# Building a Minibinder Along the Edge of a Sheet

Let's begin with a tyrosine. It sits on an exposed strand of our target, a DUF2184 domain-containing protein, and it does double duty: its backbone pairs with the first strand of our 75-residue minibinder, while its side chain meets both that strand and the binder's first helix. Every structure and binding effect here is computed, and nothing has been measured.

Here is the target: MSLLAYVKNGLTAVSKDIAETKYPEIVFPQFVYVDQQTAVGITEKLHYGADEHGSLDDGLITVGTSTLDQVEVGFTPTRSYIVPWAKSVTWTKPELEQGKLLGLALNTAKIMALNKNAQQTLQKVAFLGHAKDSRLTGLLNNKSVEVYAIKGAAQNTKVQAMDFDKAVAFFKEIFLKGMEKTKRIEAPNTFAIDSLDLAHLALVQRANTDTTALEFLTKHLSAAAGRQVAIKALPSNYGTRVTDGKTRAMVYVNSKEHVIFDVPMSPTVLDAQPKGLLAFESGLRMAFGGVTFMEPDSALYVDY

And here is the starting binder: MSKEKKKILIKFHFRGYPDRNVTLPLDLTEEQLEEVRKLTNEFMKKVVEMGIKKLSDEEFKKLFEEFKRKVEEVL

Modelled complex:
């Protein structure tokens, strides 16, 4: 068996391992639909939208209608971008010869490390956008999503400092604002909040009961929405990394019709190639964009 | 300005009318993109002026096919 065949056999095995590997800390697919339907090679998407309110009966036009009102129905597109990502690894011929001589499988630890790095990259982009490409925004830093300031009893209060009553008032206000933004057509179904804030909600109890704020809110917001409302923990400290000195919570509709994360090509092992006279090279590539809100009025940020 | 072609996807989303959520993939220069954007605005204006609710799916399809033909002439 040639050295090239030895490497290719190892890369076939690791491609299967990558497809089967899950990392507990990688949670972005639970927060946003991962859209893989965009053809590989597309570098830019133009999103044109209108809602059912852009057309009224028999040419009826809202008060103040003009050319500007037509622009309000989405004639200016939302742009989104897709970028390639690739990283390589090398093996020297002496190290391959030694591994083959000893009957060892190809050392694929380098490829597995790249896969973990690729998944971590996708998670960071999905929530926070791309650090070096501001055109790729995430769930938490999209410029089209309104930032709402709490006005009720819980204003200027951190979630971790809230008692049961303030926590309920806080999330109720956010939920009702979310419904109002969609003109009551659609209730939000998902809250994404800081992990320590979620932990607090799970521990703070209604007076004289064992009922936690988390249990109460999940039950009652779901009933109010007419569908399941999930309250989910953001990974790591992502809820505090997008604002200066504040925490960001998000309420939205988690569905493919409202918000997507573009990943046209998942992490894919590259074919082995000679590298100079003394090495072989392979690697991992993927293609991804940012998060696009096709219905930005169905999402809301709250900085507290 | 740019002679370099880019692969662009134009995606249409009409809330409440999922059968009208269509896409158009294109390979075009920046100059061609400017012309295509003008055609796209005309298409969106026509759909809105005729009334999204009043349009049948068949009438929408005819408008979209006309739009696609105009775009093809730019390419």
């Amino acid at each position: 068996m040639s050295l090239l065949a030895y490497v290719k056999n190892g890369l076939t095995a690791v491609s299967k391992d990558i497809a089967e590997t899950k990392y507990p800390e990688i949670v972005f697919p639970q927060f946003v639909y991962v859209d893989q339907q965009t053809a590989v090679g597309i570098t830019e998407k133009l999103h044109y939208g209108a809602d059912e309110h852009g057309s009224l009966d028999d040419g009826l036009i809202t008060v103040g209608t003009s050319t500007l009102d037509q622009v309000e129905v989405g004639f200016t597109p939302t742009r989104s971008y897709i970028v390639p990502w690739a990283k390589s690894v090398t093996w020297t011929k002496p190290e391959l010869e030694q591994g083959k001589l000893l009957g060892l499988a190809l050392n694929t630890a380098k490829i597995m490390a790249l896969n973990k790095n690729a998944q971590q990259t996708l998670q960071k982009v999905a929530f926070l956008g791309h650090a070096k490409d501001s055109r790729l925004t995430g769930l938490l830093n999209n410029k089209s999503v309104e930032v709402y300031a709490i006005k009720g009893a819980a204003q200027n209060t951190k979630v971790q400092a809230m008692d049961f009553d303030k926590a309920v008032a806080f999330f109720k206000e956010i939920f009702l604002k979310g419904m109002e933004k969609t003109k009551r057509i659609e209730a939000p179904n998902t809250f994404a909040i800081d992990s320590l804030d979620l932990a607090h909600l799970a521990l703070v109890q209604r007076a004289n009961t064992d009922t936690t704020a988390l249990e109460f809110l999940t039950k009652h917001l779901s009933a109010a929405a007419g569908r399941q409302v999930a309250i989910k923990a953001l990974p790591s400290n992502y809820g505090t990394r997008v604002t200066d000195g504040k925490t960001r919570a998000m309420v939205y509709v988690n569905s493919k019709e409202h918000v997507i994360f573009d990943v046209p090509m998942s992490p894919t092992v590259l074919d082995a190639q000679p590298k100079g006279l003394l090495a072989f090279e392979s690697g991992l590539r993927m293609a991804f964009g940012g998060v696009t809100f096709m219905e930005p009025d169905s999402a809301l940020y709250v900085d507290y | 300005m740019s002679k370099e072609k880019k692969k662009i996807l134009i995606k249409f989303h009409f809330r409440g009318y999922p059968d009208r959520n269509v896409t158009l993939p294109l390979d075009l220069t920046e100059e061609q993109l400017e012309e295509v954007r003008k055609l796209t605005n005309e298409f969106m204006k026509k759909v809105v002026e005729m009334g999204i609710k009043k349009l049948s799916d068949e009438e929408f399809k005819k408008l979209f096919e006309e739009f696609k033909r105009k775009v093809e002439e730019v390419l």

Our tyrosine is the target's Tyr48. Each variant is made from the best design so far, the incumbent, and compared with it.

## The helix and the paired strand

We start in the helix with Thr40Phe and Lys45Tyr, replacing residues that rest against target Tyr48 and Phe75, respectively. This variant is predicted to bind less avidly than the incumbent. The new phenylalanine still meets Tyr48, and the tyrosine hydrogen-bonds to the backbone of target Gly74, but binder Met44 and Val48 lose their respective contacts with Tyr48 and Phe75. Perhaps the added bulk crowds them out.

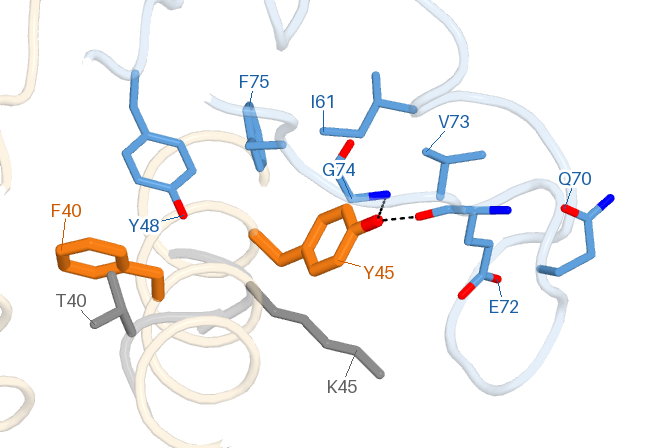
Lys45Tyr and Thr40Phe, with old side chains gray, new ones orange, and target residues including Tyr48, Gly74 and Phe75 blue. Here and below, any dashes link polar atoms that lie close in one sampled model; the description keeps to bonds found in a majority of the models.

Next come Lys7Tyr, Lys11Phe, Phe12Ile and Asn41Trp. On the target, the first lysine touches Gly41 and Ile42, the second makes only backbone bonds, the phenylalanine meets Tyr48, and the helix asparagine grazes Tyr48 and Phe75. The variant is expected to leave the binder less able to bind. Phe11 reaches target Lys45 and His47, and Trp41 reaches target Leu68, Glu72 and Phe75. However, binder His13 and Arg15 lose their backbone bonds to target Ala50, which may outweigh those gains.

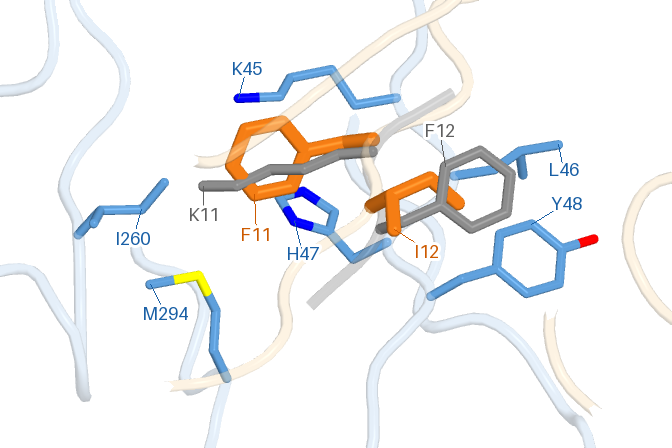
Lys11Phe and Phe12Ile beside target Lys45, Leu46, His47 and Tyr48.

Now take Lys6Glu and Phe14Tyr, at opposite ends of the strand. The lysine brushes target Thr43 and Glu44, and the phenylalanine covers target Ala50. What this pair produces, by prediction, is weaker binding. Glu6 hydrogen-bonds to Thr43 and Tyr14 still covers Ala50, so the contacts don't explain the loss.

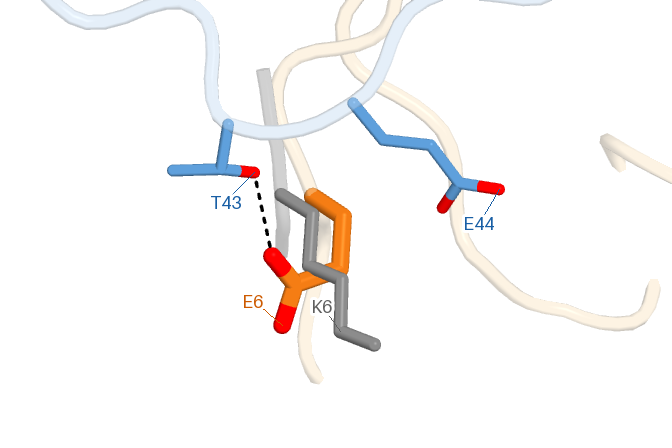
Lys6Glu with target Thr43 and Glu44.

What about Tyr17His with Asn41Ser? The loop tyrosine leans on target Glu52, while the asparagine hardly engages. Once these mutations are made, the binder is expected to grip about as tightly as the incumbent, which stays. His17 has no lasting contact, while Ser41 hydrogen-bonds to the backbone of target Phe75. A loss and a gain may cancel.

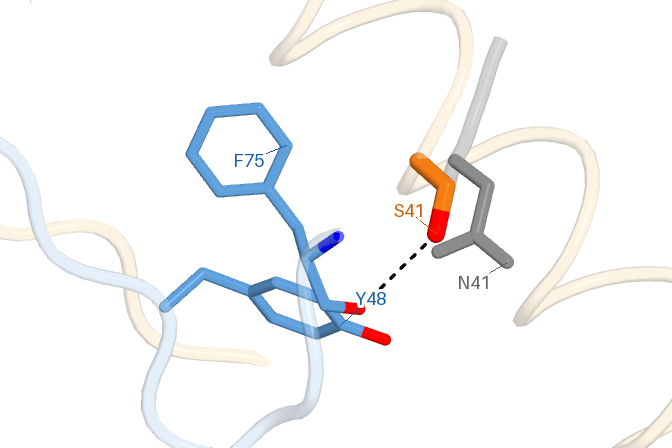
Asn41Ser with target Tyr48 and Phe75.

Lys7His comes alone, replacing the strand lysine that lies against target Gly41 and Ile42. The model expects binding to fall. Histidine keeps Ile42 but loses Gly41, the binder shifts, and the distant backbone bonds to target Ala50 disappear. They also vanish in the variant carrying Lys7Tyr, so a ring here may disturb how the whole strand sits.

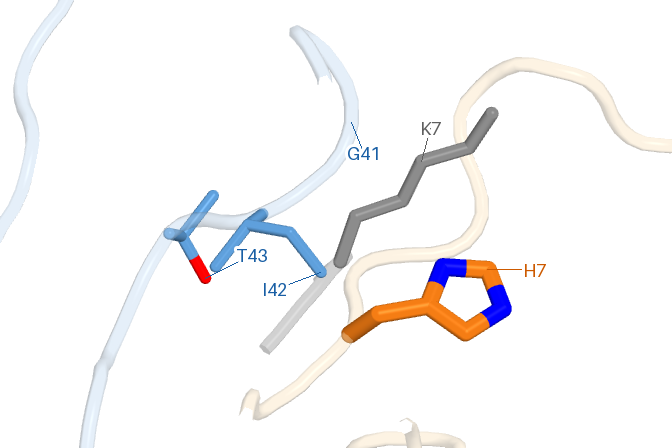
Lys7His against target Gly41, Ile42 and Thr43.

## The middle of the strand and its neighbors

Still on the starting design, we make Leu9Tyr, Lys11Gln, Phe12Met and Arg37Glu. The leucine touches target Ile42 and Lys45, the lysine pairs through its backbone, and the phenylalanine meets Tyr48. The helix arginine sits near another positive charge, target Arg79. This variant is predicted to bind more avidly, and all four mutations carry forward.

Tyr9 adds contact with target Thr38 and a hydrogen bond to the backbone of target Ala39. Gln11 hydrogen-bonds to target His47, Met12 only skims Tyr48, and Glu37 forms a salt bridge with Arg79. Turning repulsion into attraction plausibly helps, though we can't credit any single mutation.

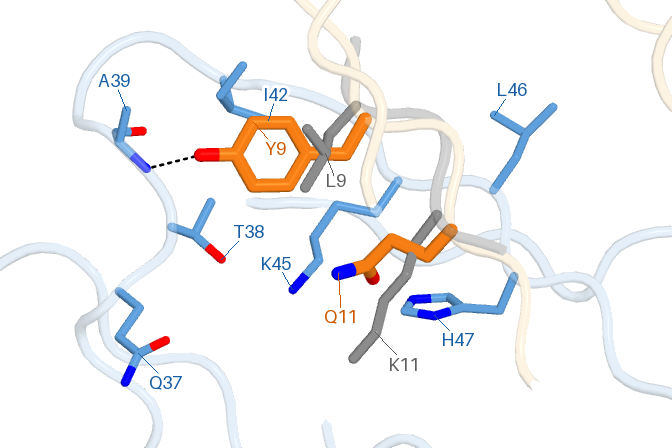
Leu9Tyr and Lys11Gln among target Thr38, Ala39, Ile42, Lys45 and His47.

Phe14Asn swaps the ring over target Ala50 for a small amide. This is predicted to leave the binder far less able to bind. Asparagine makes only glancing contact with Ala50 and Glu52, suggesting that nonpolar cover matters at this end of the strand.

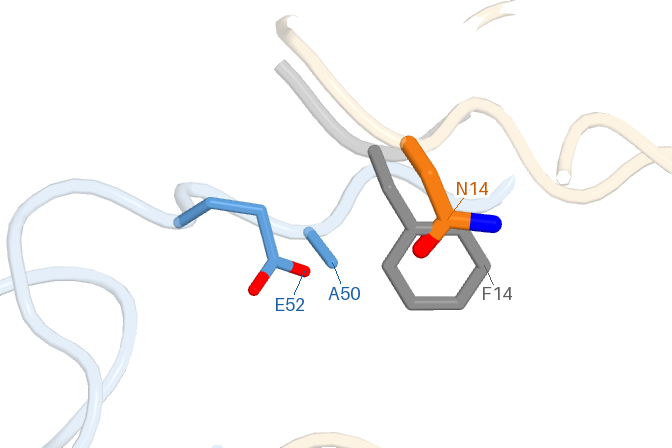
Phe14Asn near target Ala50 and Glu52.

Consider Gln11Val, Thr40Tyr, Met44Tyr and Val48Leu. The glutamine bonds to target His47, and the three helix residues together cover target Tyr48, Ala50 and Phe75. What these mutations produce is much weaker predicted binding. No reliable placement of the binder emerges, so we have no contacts to read. Three enlarged side chains may overfill the helix face.

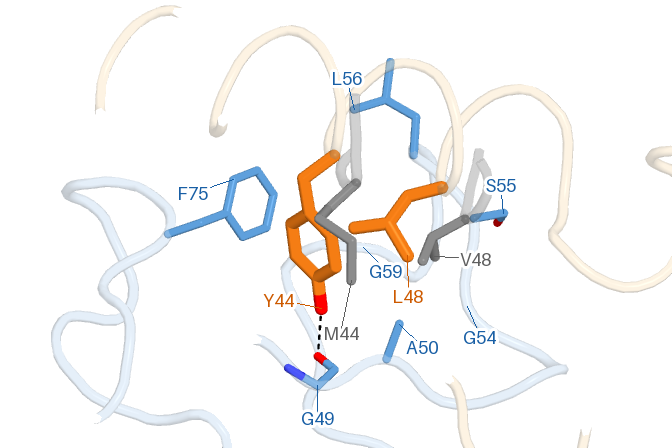
Val48Leu and Met44Tyr with target Gly49, Ala50, Leu56 and Phe75.

Phe14Lys revisits the ring over target Ala50, together with Glu49Thr at a helix position without a regular target partner. The model expects binding to fall sharply. Lysine still reaches Ala50 and threonine stays unengaged, but binder Arg15 loses its backbone bond to Ala50. A flexible, charged chain may support this end less well than phenylalanine does.

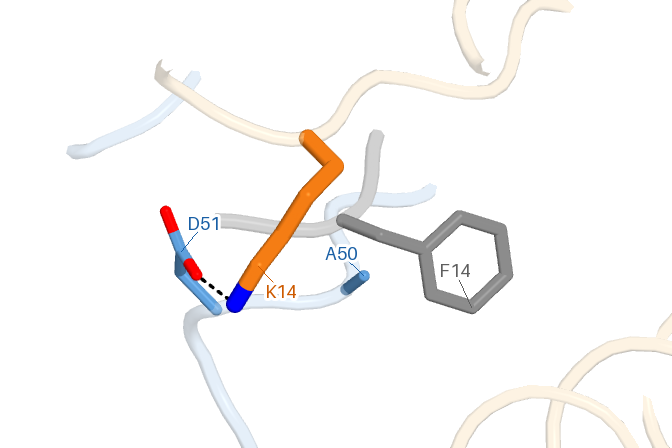
Phe14Lys beside target Ala50 and Asp51.

## The helix face over Tyr48 and Phe75

Thr40Ala changes just the helix threonine resting on target Tyr48. Once it is made, the binder is predicted to grip more tightly, and this becomes the incumbent. Alanine still touches Tyr48 and no contact is gained, so the contacts alone don't explain it. Alanine favors helices, and its small size may let this one sit more comfortably against the ring.

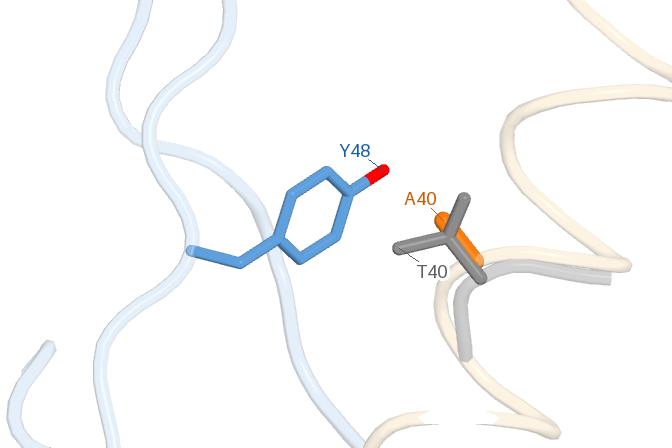
Thr40Ala against target Tyr48.

Then we have Met12Trp, Ala40Gln, Asn41Arg and Lys45Glu. The methionine skims target Tyr48 and the alanine rests on it. The asparagine now hydrogen-bonds to the backbone of target Phe75, a residue the lysine also touches. This variant is predicted to bind far less avidly. Each new side chain meets Tyr48 or Phe75, yet that hydrogen bond is gone and binder Met44 leaves Tyr48. Crowding is again a reasonable guess.

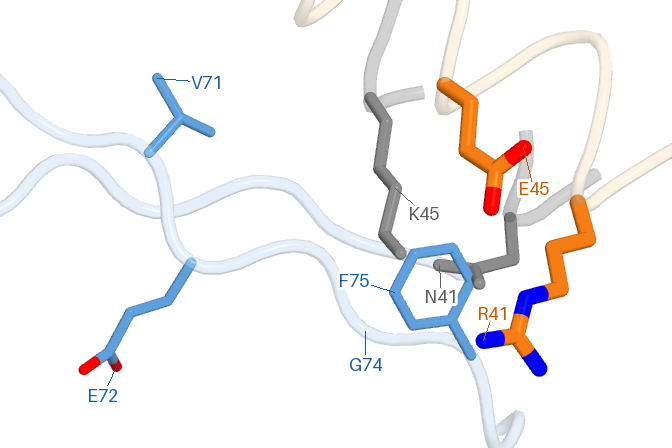
Lys45Glu and Asn41Arg near target Glu72, Gly74 and Phe75.

## The two ends of the strand

Here we combine Lys7Arg, Phe14Leu, Lys45Glu and Glu49Ala. The first three replace residues touching target Ile42, Ala50 and Phe75, respectively, and the fourth has no regular partner. The variant is expected to leave the binder much less able to bind. Arg7 and Glu45 keep those contacts, but Leu14 scarcely reaches Ala50. Binder His13 loses its hydrogen bond to target Glu295, and binder Arg15 its salt bridge to target Asp297. Losing the ring between them may unsettle both.

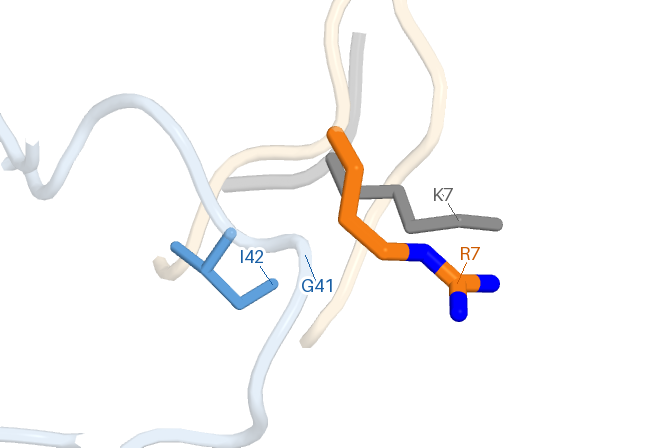
Lys7Arg with target Gly41 and Ile42.

Now Ile8Arg, Tyr9Ile, Leu33Lys and Asn41Trp. On the target, the isoleucine meets Glu44, the tyrosine lies among Thr38, Ile42 and Lys45, the helix leucine brushes Leu46 and Arg79, and the asparagine bonds to Phe75. The predicted result is far weaker binding, with no trustworthy bound arrangement. Lost hydrogen bonds or a positive charge near Arg79 could contribute, but we can't separate the causes.

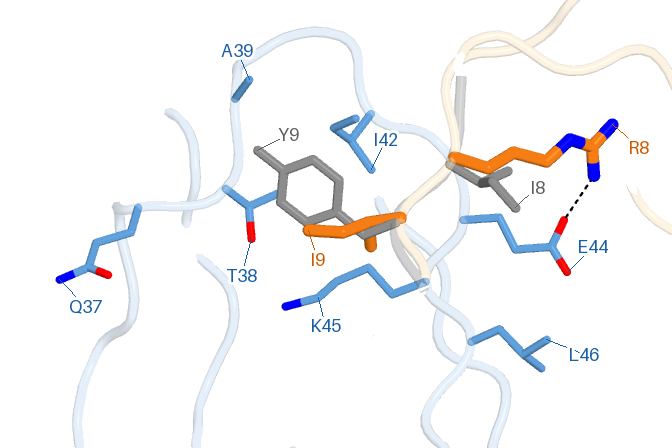
Tyr9Ile and Ile8Arg with target Thr38, Ile42, Glu44, Lys45 and Leu46.

Take Lys6Asn, Lys7Gln, His13Lys and Glu37Tyr. In order, the old residues form a salt bridge to target Glu44, touch target Ile42, hydrogen-bond to target Glu295, and form a salt bridge to target Arg79. With these changes, the binder is expected to grip far more loosely. Its position is too uncertain to assign contacts, though removing the charges behind those salt bridges is a plausible cause.

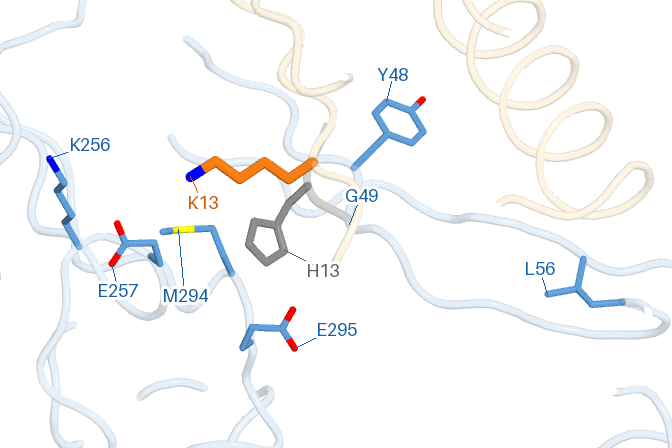
His13Lys among target Tyr48, Gly49, Met294 and Glu295.

## Beside the backbone of Phe75

Leu26Ala changes a second-strand residue with no persistent target contact. Alongside it, Asn41Ser replaces the asparagine touching target Gly74 and bonding to the Phe75 backbone. The model expects binding to rise, and both mutations are kept. Serine retains the hydrogen bond and nestles against Phe75, while binder Met12 settles onto Tyr48 and binder Met44 reaches target Gly49. The shorter side chain may allow a closer fit. But Asn41Ser brings no net predicted gain when paired with Tyr17His, and neither mutation here is tested alone.

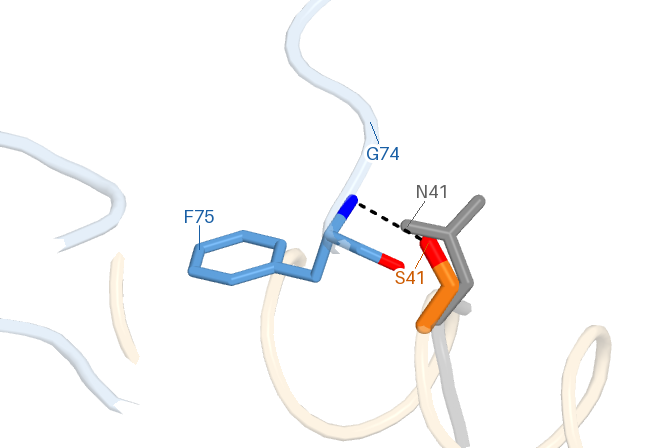
Asn41Ser beside target Gly74 and Phe75.

Met12Leu and Ser41Ile replace that methionine on target Tyr48 and that serine bonded to target Phe75. This variant is expected to bind far less avidly. Both new residues touch the same partners, but isoleucine's side chain cannot hydrogen-bond. Binder His13 and Phe14 also lose target Glu295 and Ala50, respectively, suggesting that the disturbance spreads along the strand.

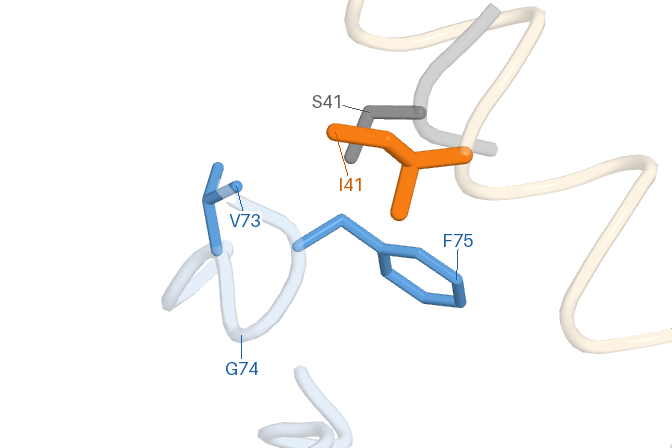
Ser41Ile with target Val73, Gly74 and Phe75.

## The whole interface

The best design carries Leu9Tyr, Lys11Gln, Phe12Met, Leu26Ala, Arg37Glu, Thr40Ala and Asn41Ser. It is predicted to bind far better than the start, with a confidently modelled interface.

Its sequence is: MSKEKKKIYIQMHFRGYPDRNVTLPADLTEEQLEEVEKLASEFMKKVVEMGIKKLSDEEFKKLFEEFKRKVEEVL

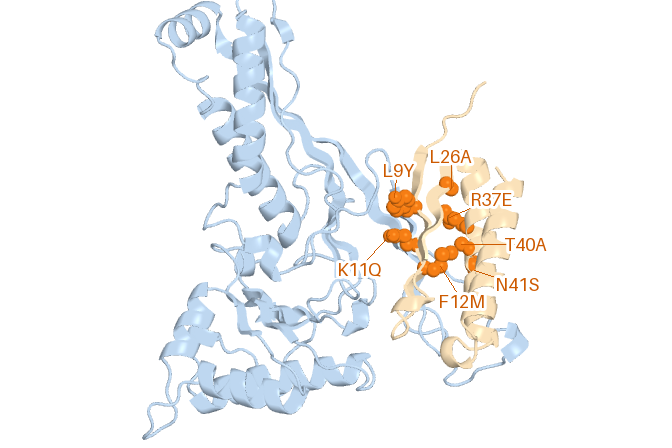
The final complex, with the target pale blue, the binder pale orange, and side chains that differ from the start as orange spheres.

So what does this target want? The predictions favor a binder whose residues 7 to 15 pair backbone to backbone with the target from Thr43 to Ala50. Along that stretch, they favor lysine at 7, tyrosine at 9, glutamine at 11, and His13 and Arg15 facing the target's acidic patch around Glu295. Between those last two, phenylalanine covers target Ala50.

On the helix, they favor a negative charge at 37 opposite target Arg79, a small side chain at 40 over Tyr48, a small hydrogen-bond donor at 41 for the Phe75 backbone, and methionine at 44 spanning both aromatic residues. Single mutations support the choices at 7, 14 and 40, while the rest come from combined changes and contacts.

The predictions argue against a ring at 7, replacing the phenylalanine at 14, a positive charge beside target Arg79, and bulky side chains where the helix meets Tyr48 and Phe75.